The target is the bacterial glutaredoxin-like protein NrdH.

Target sequence: MTAINIKSARVVIYTTLRCPHCQHLKRWLKRNKVPFLDFNVGKPGKMQKQFFEIGGQTVPLIVIGSNKFVGFNPNQLKKVLQREGLL

Starting nanobody (VHH), numbered sequentially along the chain: QVKLQQSGGGLVQPGGSLRLSCAASESIKKFDNVGWYRQAPGNQRELVATIERDGTIDYADSVKGRFTISRDNAKNTVYLQMNNLEPGDTAVYYCNLQLTLPSGQVRFYWGQGTQVTVSS

A model of the two together, with the target as the first chain:
């Protein structure tokens, strides 16, 4: 059933195109087969507005459920993803 | 910690001009991108103009030919010269500086906003 196949939480990342840490994060998520939504905040639009409204100051910003994480820390990210059933 | 102080807004008639200033508490030469954004009531914040570190300048289509972004590195200040203003330019204008940190993260710094009102 479709509802059973839905992961417990979606990973959302806020990034820009010229952001080395954002590139590392995306590569790590892909390598670990973690689905994610990548919201580009380097251009005006709805995603940039959302980024500022949730207090965004630095990219990458990672949102998993109600948790926000600034930057890419693989050890921290792995633990959170495992806790959320996404790894 | 970078602090940004904006000035230069106000009320102007259509066809008029204003110059916005954004003074930074640190050298602006180190920033990868400096720019101006604006937000009218009920609308999304939108790009107006940016200067990349390499000197590349980008303008929103709606302001091309009327607005000019510039910077004065000696004064650590970014400017927006706005000519031939229209009522549609009415908004709060925000300066923005972007810095790539040693970690590879990109940090955004925002000014407090300056109101520009073009009354018909």
């Amino acid at each position: 059933m479709t509802a059973i196949n839905i992961k417990s939480a979606r990973v959302v990342i806020y990034t820009t195109l010229r952001c080395p840490h954002c590139q590392h994060l995306k590569r790590w998520l892909k390598r670990n087969k973690v689905p994610f939504l990548d919201f580009n905040v380097g251009k005006p639009g709805k995603m940039q507005k959302q980024f500022f409204e949730i207090g965004g100051q630095t990219v990458p910003l990672i949102v998993i459920g109600s948790n926000k994480f600034v930057g890419f820390n693989p050890n921290q990210l792995k633990k959170v993803l495992q806790r959320e059933g996404l790894l | 910690q970078v602090k940004l102080q904006q000035s230069g807004g106000g009320l102007v008639q259509p066809g008029g001009s204003l110059r916005l200033s954004c003074a930074a508490s640190e050298s602006i030469k180190k920033f990868d991108n400096v720019g101006w954004y604006r937000q009218a009531p009920g609308n999304q914040r939108e790009l107006v103009a940016t200067i990349e570190r390499d000197g590349t300048i980008d303008y929103a289509d709606s302001v091309k030919g009327r607005f000019t972004i510039s910077r004065d590195n000696a004064k650590n200040t970014v400017y927006l010269q706005m000519n031939n203003l229209e009522p549609g330019d009415t908004a709060v204008y925000y300066c923005n500086l972007q810095l790539t940190l040693p970690s590879g993260q990109v940090r955004f710094y925002w000014g407090q906003g300056t109101q520009v009102t073009v009354s018909s």

All structures and changes in binding described here are a computational model's predictions, not measurements.

## Mutant 1: Q98L

Q98L replaces a polar CDR3 side chain with a hydrophobic one. The starting nanobody has no reliably predicted position on the target, so Gln98 has no assignable contacts. The calculation disfavors the substitution. The mutant cannot be placed reliably either, which leaves the result unexplained, and the starting design remains the parent sequence.

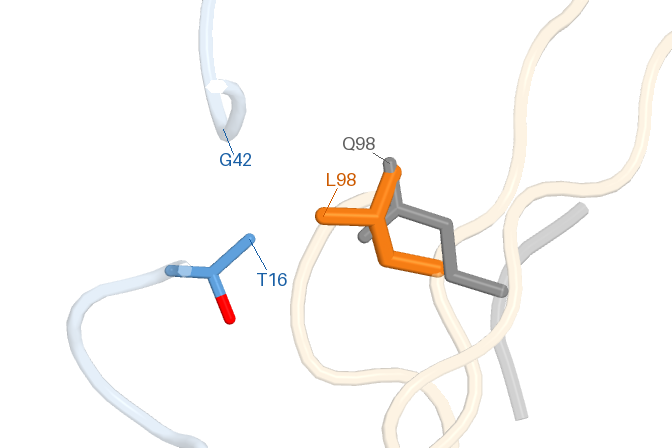
Q98L near target Thr16 and Gly42, with the old side chain in gray, the new one in orange and target residues in blue. Dashes in these pictures mark polar contacts in a single prediction; the description keeps to bonds found in a majority of the models.

## Mutant 2: S103N, Q105W, F108L

These substitutions all fall in CDR3, where Ser103, Gln105 and Phe108 have no established partners. Together they are expected to hurt, and none is kept. The binding mode is still uncertain, and no single substitution can be blamed.

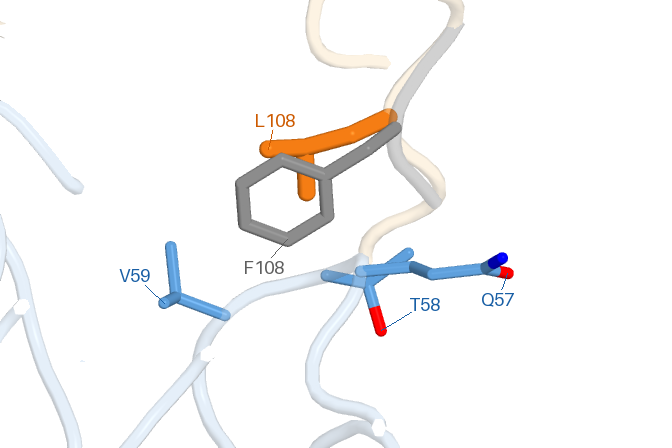
F108L with target Gln57, Thr58 and Val59, the old binder superimposed on the new pose.

## Mutant 3: F108L

F108L now comes alone, exchanging an aromatic ring with no assigned contacts for a smaller aliphatic group. It is disfavored by the calculation and dropped. Hydrophobicity alone may not be enough here, although without a dependable pose there is no structural evidence for this.

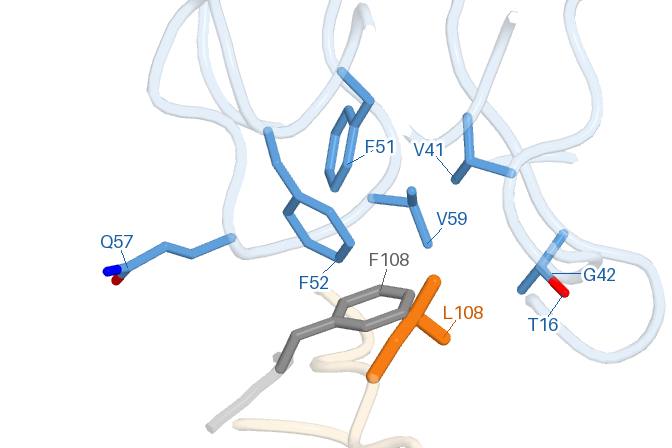
F108L among target Thr16, Val41, Gly42, Phe51, Phe52, Gln57 and Val59.

## Mutant 4: Q105M

Q105M swaps the amide of Gln105, whose surroundings are undefined, for a flexible thioether of similar length. The calculation favors it, and this mutant becomes the parent sequence.

The nanobody now has a credible pose, with Met105 lying against target His21, Thr58, Val59, Pro60 and Gly71. Methionine can mold itself to this largely nonpolar patch without burying an amide that needs hydrogen bonds, which probably helps anchor CDR3.

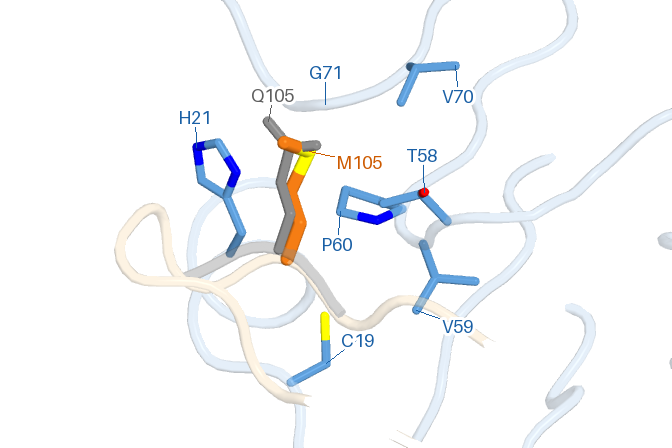
Q105M with target Cys19, His21, Thr58, Val59, Pro60, Val70 and Gly71.

## Mutant 5: T100L, S103N, F108D

In the parent's CDR3, Thr100 grazes target Arg18 and Pro20, and Ser103 grazes target His21. Phe108 rests against target Thr16, Val41, Phe51, Phe52 and Val59, and forms a main-chain hydrogen bond with target Gln57. Making the three substitutions is expected to hurt badly, so the parent stays.

The pose becomes uncertain again. F108D is the likeliest cause, since it puts a charge where a ring met hydrophobic residues, but this mutant does not isolate it.

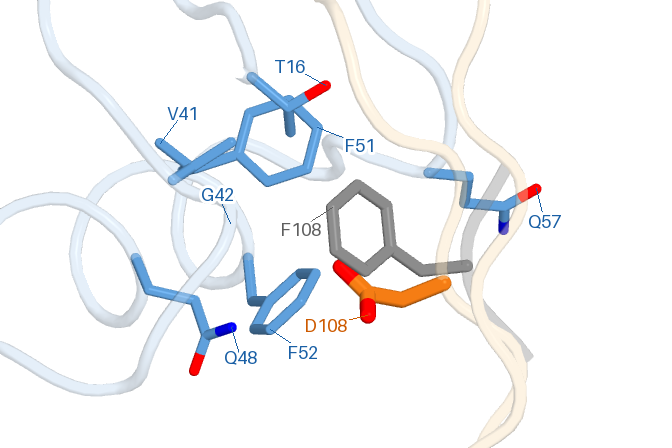
F108D, with the mutant superimposed on the parent's pose, among target Thr16, Val41, Gly42, Gln48, Phe51, Phe52 and Gln57.

## Mutant 6: E52D

Glu52 in CDR2 forms a salt bridge with target Arg18, and E52D shortens it while keeping its charge. The calculation sees little difference, and the substitution is not adopted. Asp52 makes no persistent contact with the target, so that salt bridge seems to contribute little, perhaps because water competes for both charges.

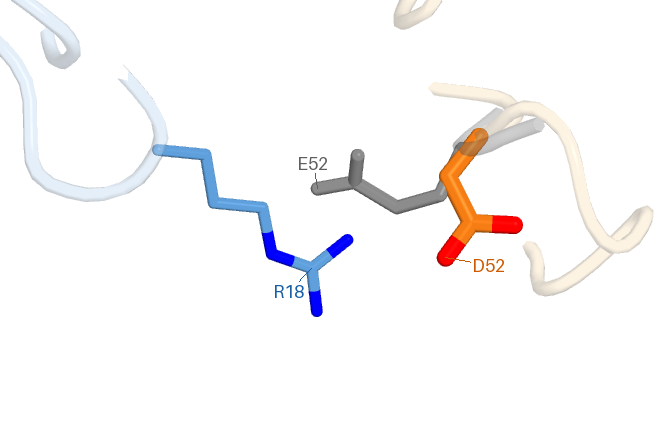
E52D and target Arg18.

## Mutant 7: T100L

T100L by itself enlarges a residue that only brushes target Arg18 and Pro20. It is expected neither to help nor to hurt, and the parent is unchanged.

Leu100 settles against target Pro20, and the backbone of binder Ser103 gains a hydrogen bond to target His21, without a net benefit. This tolerance suggests that T100L was not the main problem in mutant 5.

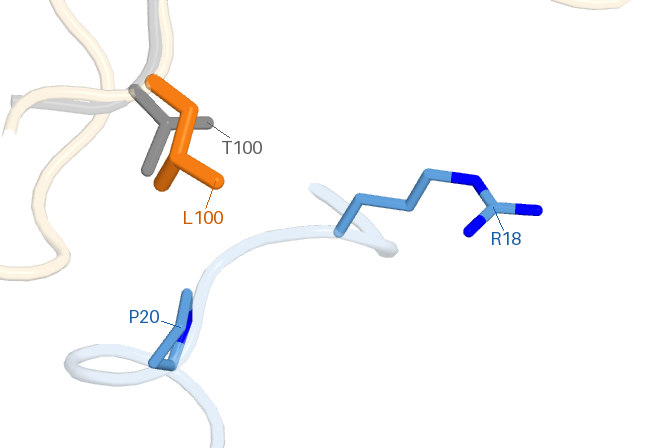
T100L beside target Arg18 and Pro20.

## Mutant 8: D32E, Q98L

Asp32 in CDR1 has no lasting contact with the target, while Gln98 in CDR3 lightly touches target Gly42. The pair of substitutions is favored by the calculation, and both enter the parent sequence.

Glu32 forms a salt bridge with target Arg18, plausibly because its extra methylene supplies the reach. Leu98 sits against target Gly42, where the lack of a side chain allows a close approach. The credit cannot be divided: Q98L alone was disfavored in mutant 1, but that parent had no settled pose.

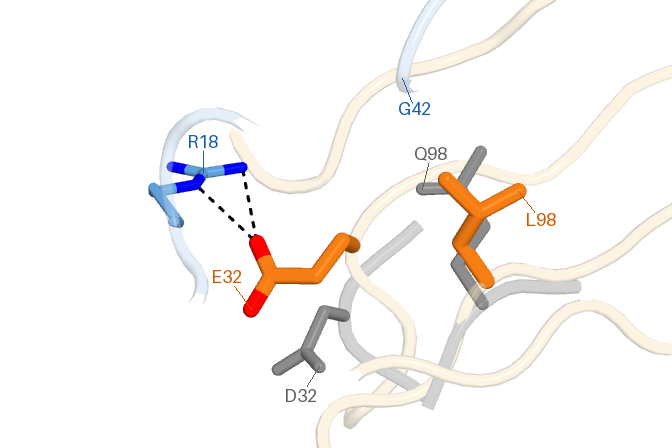
D32E and Q98L with target Arg18 and Gly42.

## Mutant 9: F108V

F108V puts a small, branched side chain in place of the ring that contacts target Val41, Phe51 and Phe52, at a residue whose main chain bonds to target Gln57. The calculation strongly disfavors it, and Phe108 stays.

The model can no longer place the nanobody with confidence. Valine is hydrophobic but probably too small to span this patch. Together with the leucine and aspartate mutants, this points to a need for a large nonpolar ring.

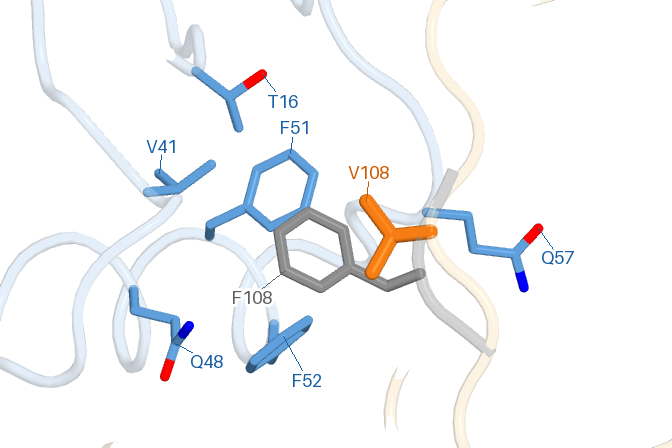
F108V among target Thr16, Val41, Gln48, Phe51, Phe52 and Gln57.

## Mutant 10: T100E

T100E brings a negative charge to Thr100, which has only glancing contact with target Arg18 and Pro20. Predicted binding is essentially unchanged, and the parent is retained. Glu100 leans on target Pro20 but forms no salt bridge with target Arg18. With leucine and glutamate both tolerated, the position is probably at the rim of the interface.

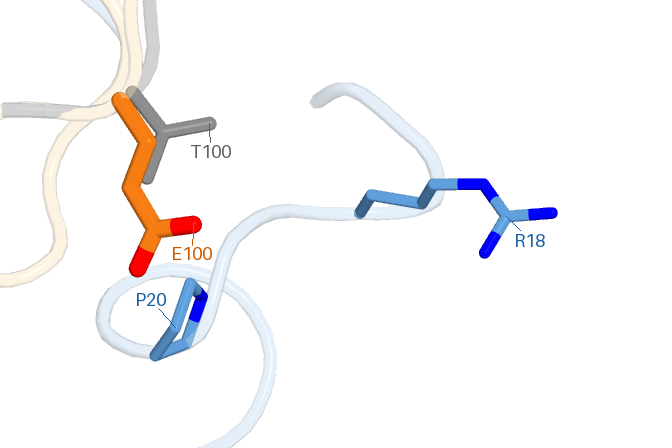
T100E beside target Arg18 and Pro20.

## Mutant 11: R107S

Arg107 in CDR3 hydrogen-bonds to target Gln57, and R107S removes both its length and its charge. The calculation is indifferent, so arginine remains. Ser107 bonds to target Thr58 instead, and the backbone of binder Ser103 bonds to target His21. A small polar group apparently serves about as well as arginine.

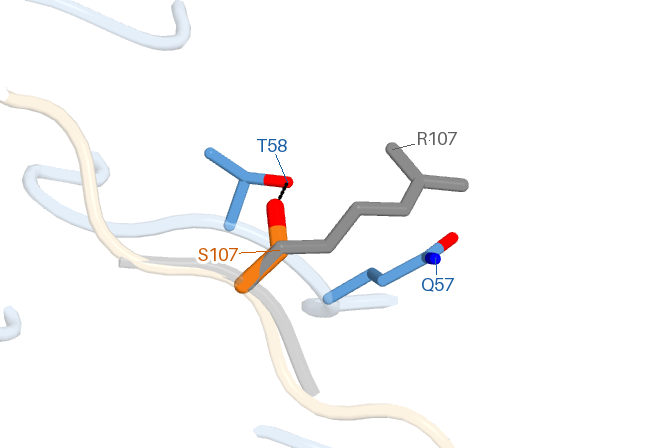
R107S with target Gln57 and Thr58.

## Mutant 12: V106A

V106A trims a CDR3 residue that presses against target Cys19 and Val59 and shares a main-chain hydrogen bond with the latter. This is expected to help a great deal, and the mutant becomes the parent sequence.

Ala106 keeps the hydrogen bond but gives up the side-chain packing, and contacts shift elsewhere. Framework Tyr37 leaves target Pro44 to hydrogen-bond with target Gln48 and lie against target Phe52. Binder Thr50 now meets target Pro44, while binder Met105 loses touch with target Gly71. Valine may have been too bulky for this tight spot, and removing its methyl groups could let the whole nanobody seat itself better.

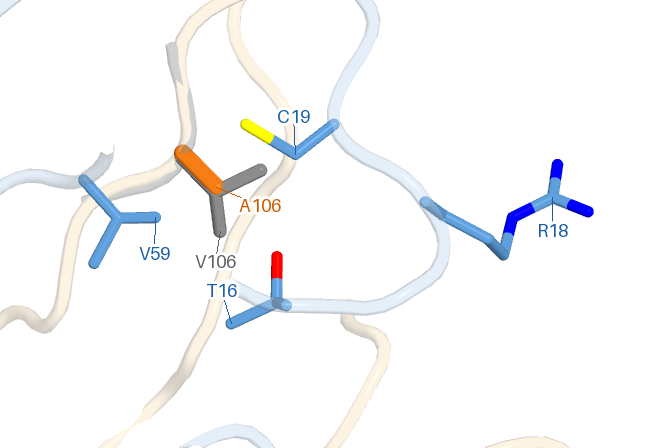
V106A with target Thr16, Arg18, Cys19 and Val59.

## Mutant 13: N33S, D58T, T100L

In this parent, Asn33 in CDR1 skims target Gly42 and Pro44, Asp58 in CDR2 has no steady partner, and Thr100 hydrogen-bonds to the backbone of target Arg18. The calculation favors the combination, and all three substitutions are carried forward.

Ser33 just reaches target Gly42, binder Thr58 has no persistent contact, and Leu100 brushes target Arg18, Cys19 and Pro20. Binder Arg107 gains a hydrogen bond to target Thr58. Meanwhile binder Glu52 loses a salt bridge with target Lys43, and binder Leu98 loses contact with target Thr16. These contacts do not explain the gain, and T100L alone was neutral in an earlier parent.

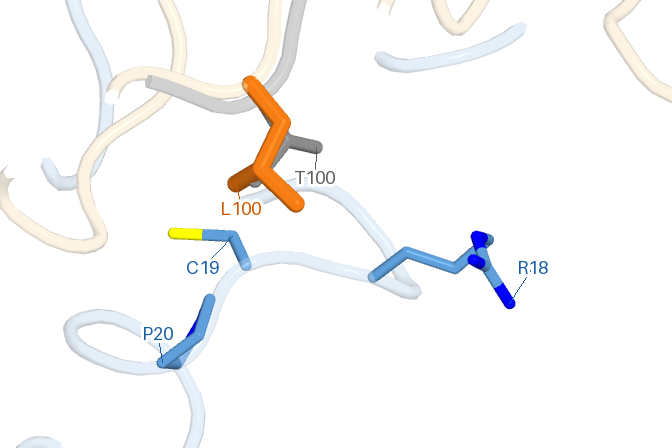
T100L beside target Arg18, Cys19 and Pro20.

## Mutant 14: S103N

S103N enlarges a residue that hydrogen-bonds to target His21 through its backbone. No appreciable change is predicted, and the parent stands.

Asn103 keeps the bond, which presumably depends little on the side chain. Binder Glu52 regains its salt bridge with target Lys43 and binder Met105 contacts target Pro60, while binder Arg107 loses its bond to target Thr58. The neutral result adds to the suspicion on F108D in mutant 5.

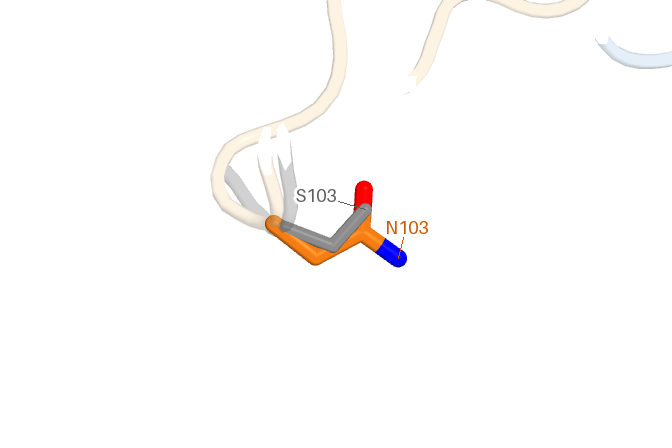
S103N, with no target residue near enough to be drawn.

## Mutant 15: K29A, E52D, S103N

Lys29 in CDR1 has no stable contact, Glu52 lies against target Lys43, and the Ser103 backbone bonds to target His21. The calculation rates this mutant about level with the parent, which is kept.

Ala29 also has no steady partner, Asp52 forms a salt bridge with target Lys43, and Asn103 preserves the backbone bond. Binder Met105 and Arg107 shift as in mutant 14. An ion pair at binder position 52 again seems to matter little.

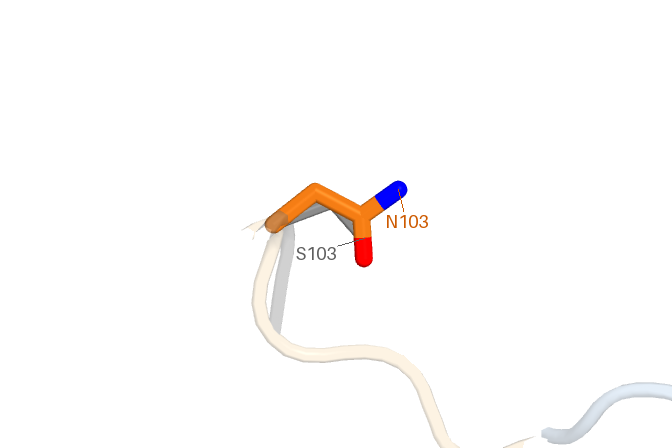
S103N, shown without target residues because none is close enough.

## Mutant 16: E52Y, F108H

E52Y places an aromatic ring where Glu52 touches target Lys43. F108H substitutes a smaller, polar ring for the one that meets target Val41, Phe51 and Phe52, at the residue whose main chain bonds to target Gln57. The pair is heavily disfavored by the calculation and discarded.

The nanobody adopts a different pose. Tyr52 contacts target Lys49 and Glu53, hydrogen-bonding to the backbone of the former and to the latter. His108 bonds to the backbones of target Phe52 and Gly56, lies against target Gly55 and Gln57, and makes a backbone hydrogen bond to that glutamine. These polar contacts probably fail to replace the hydrophobic packing of Phe108, though E52Y may share the blame.

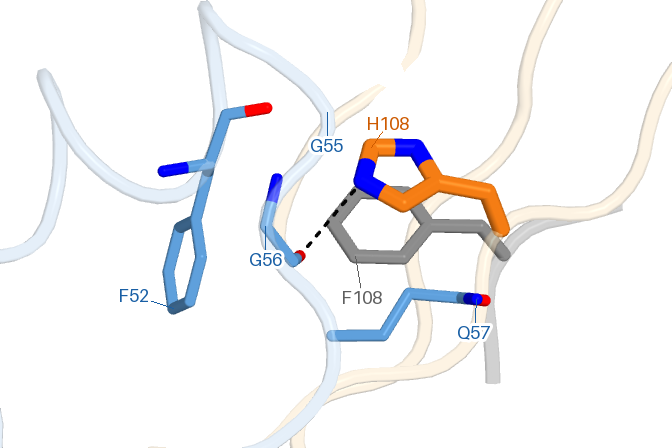
F108H with target Phe52, Gly55, Gly56 and Gln57, the old binder superimposed on the new pose.

## Mutant 17: E32V, S103Q, A106W

Glu32 lies along target Arg18 and forms a salt bridge with it. Ser103 and Ala106 use their backbones to bond to target His21 and Val59, respectively. Substituting all three is expected to hurt severely, and the parent is left as it is.

No reliable pose remains. Tryptophan probably cannot fit where alanine outperformed valine, and Val32 cannot form a salt bridge, but the individual effects are not separated.

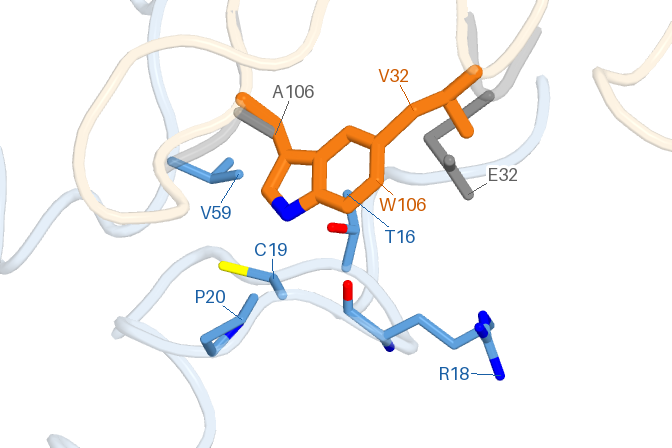
A106W and E32V with target Thr16, Arg18, Cys19, Pro20 and Val59.

## Mutant 18: K30R, E52D, S103N

Lys30 in CDR1 makes no consistent contact, Glu52 rests on target Lys43, and the Ser103 backbone bonds to target His21. These conservative substitutions leave the prediction much the same and are not kept.

Arg30 finds no steady partner, Asp52 pairs with target Lys43, and Asn103 retains the backbone bond. Binder Arg53 gains contact with target Arg18 and binder Met105 with target Pro60, while binder Arg107 loses its bond to target Thr58. These look like minor rearrangements around an intact core.

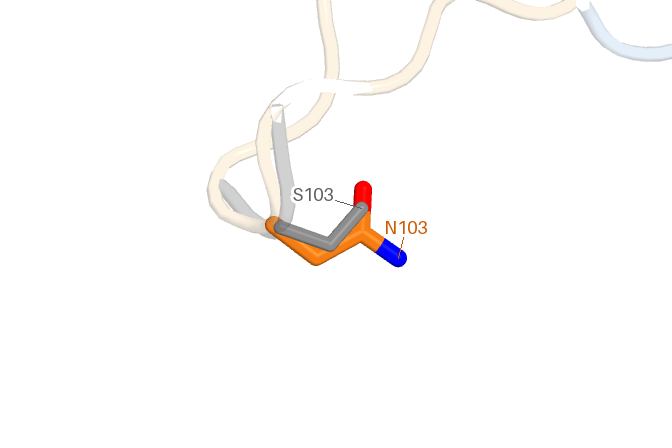
S103N, with no target residue within drawing distance.

## The resulting design

The best design is mutant 13, which carries D32E, N33S, D58T, Q98L, T100L, Q105M and V106A. It has a confidently modelled interface and is strongly favored over the starting nanobody.

Final sequence: QVKLQQSGGGLVQPGGSLRLSCAASESIKKFESVGWYRQAPGNQRELVATIERDGTITYADSVKGRFTISRDNAKNTVYLQMNNLEPGDTAVYYCNLLLLLPSGMARFYWGQGTQVTVSS

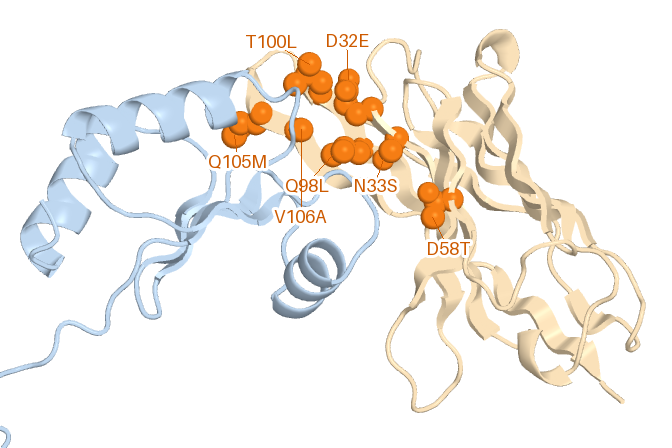
The final complex, with the target in pale blue, the binder in pale orange and side chains that differ from the start as orange spheres.

## What NrdH wants from a binder

The predictions favor a CDR3 that runs closely along the target, with the main chain of binder Gly104, Ala106 and Phe108 bonded to that of target His21, Val59 and Gln57, respectively. Position 108 does best with phenylalanine, covering target Val41, Phe51 and Phe52. Position 106 is best kept small, and position 105 suits a flexible nonpolar side chain such as methionine against target His21 and Thr58.

Around this core, binder Tyr37 and Trp110 add aromatic contact with target Phe52, and binder Leu47 and Thr50 meet target Pro44, though none of these was varied. Glutamate at binder position 32 pairs with target Arg18, but its benefit was only seen together with Leu98.

The calculation tolerates aspartate at binder position 52, leucine or glutamate at 100, asparagine at 103 and serine at 107, and new contacts at those positions bring no clear gain by themselves. The predictions argue against smaller, polar or charged replacements for Phe108, and against bulk at position 106.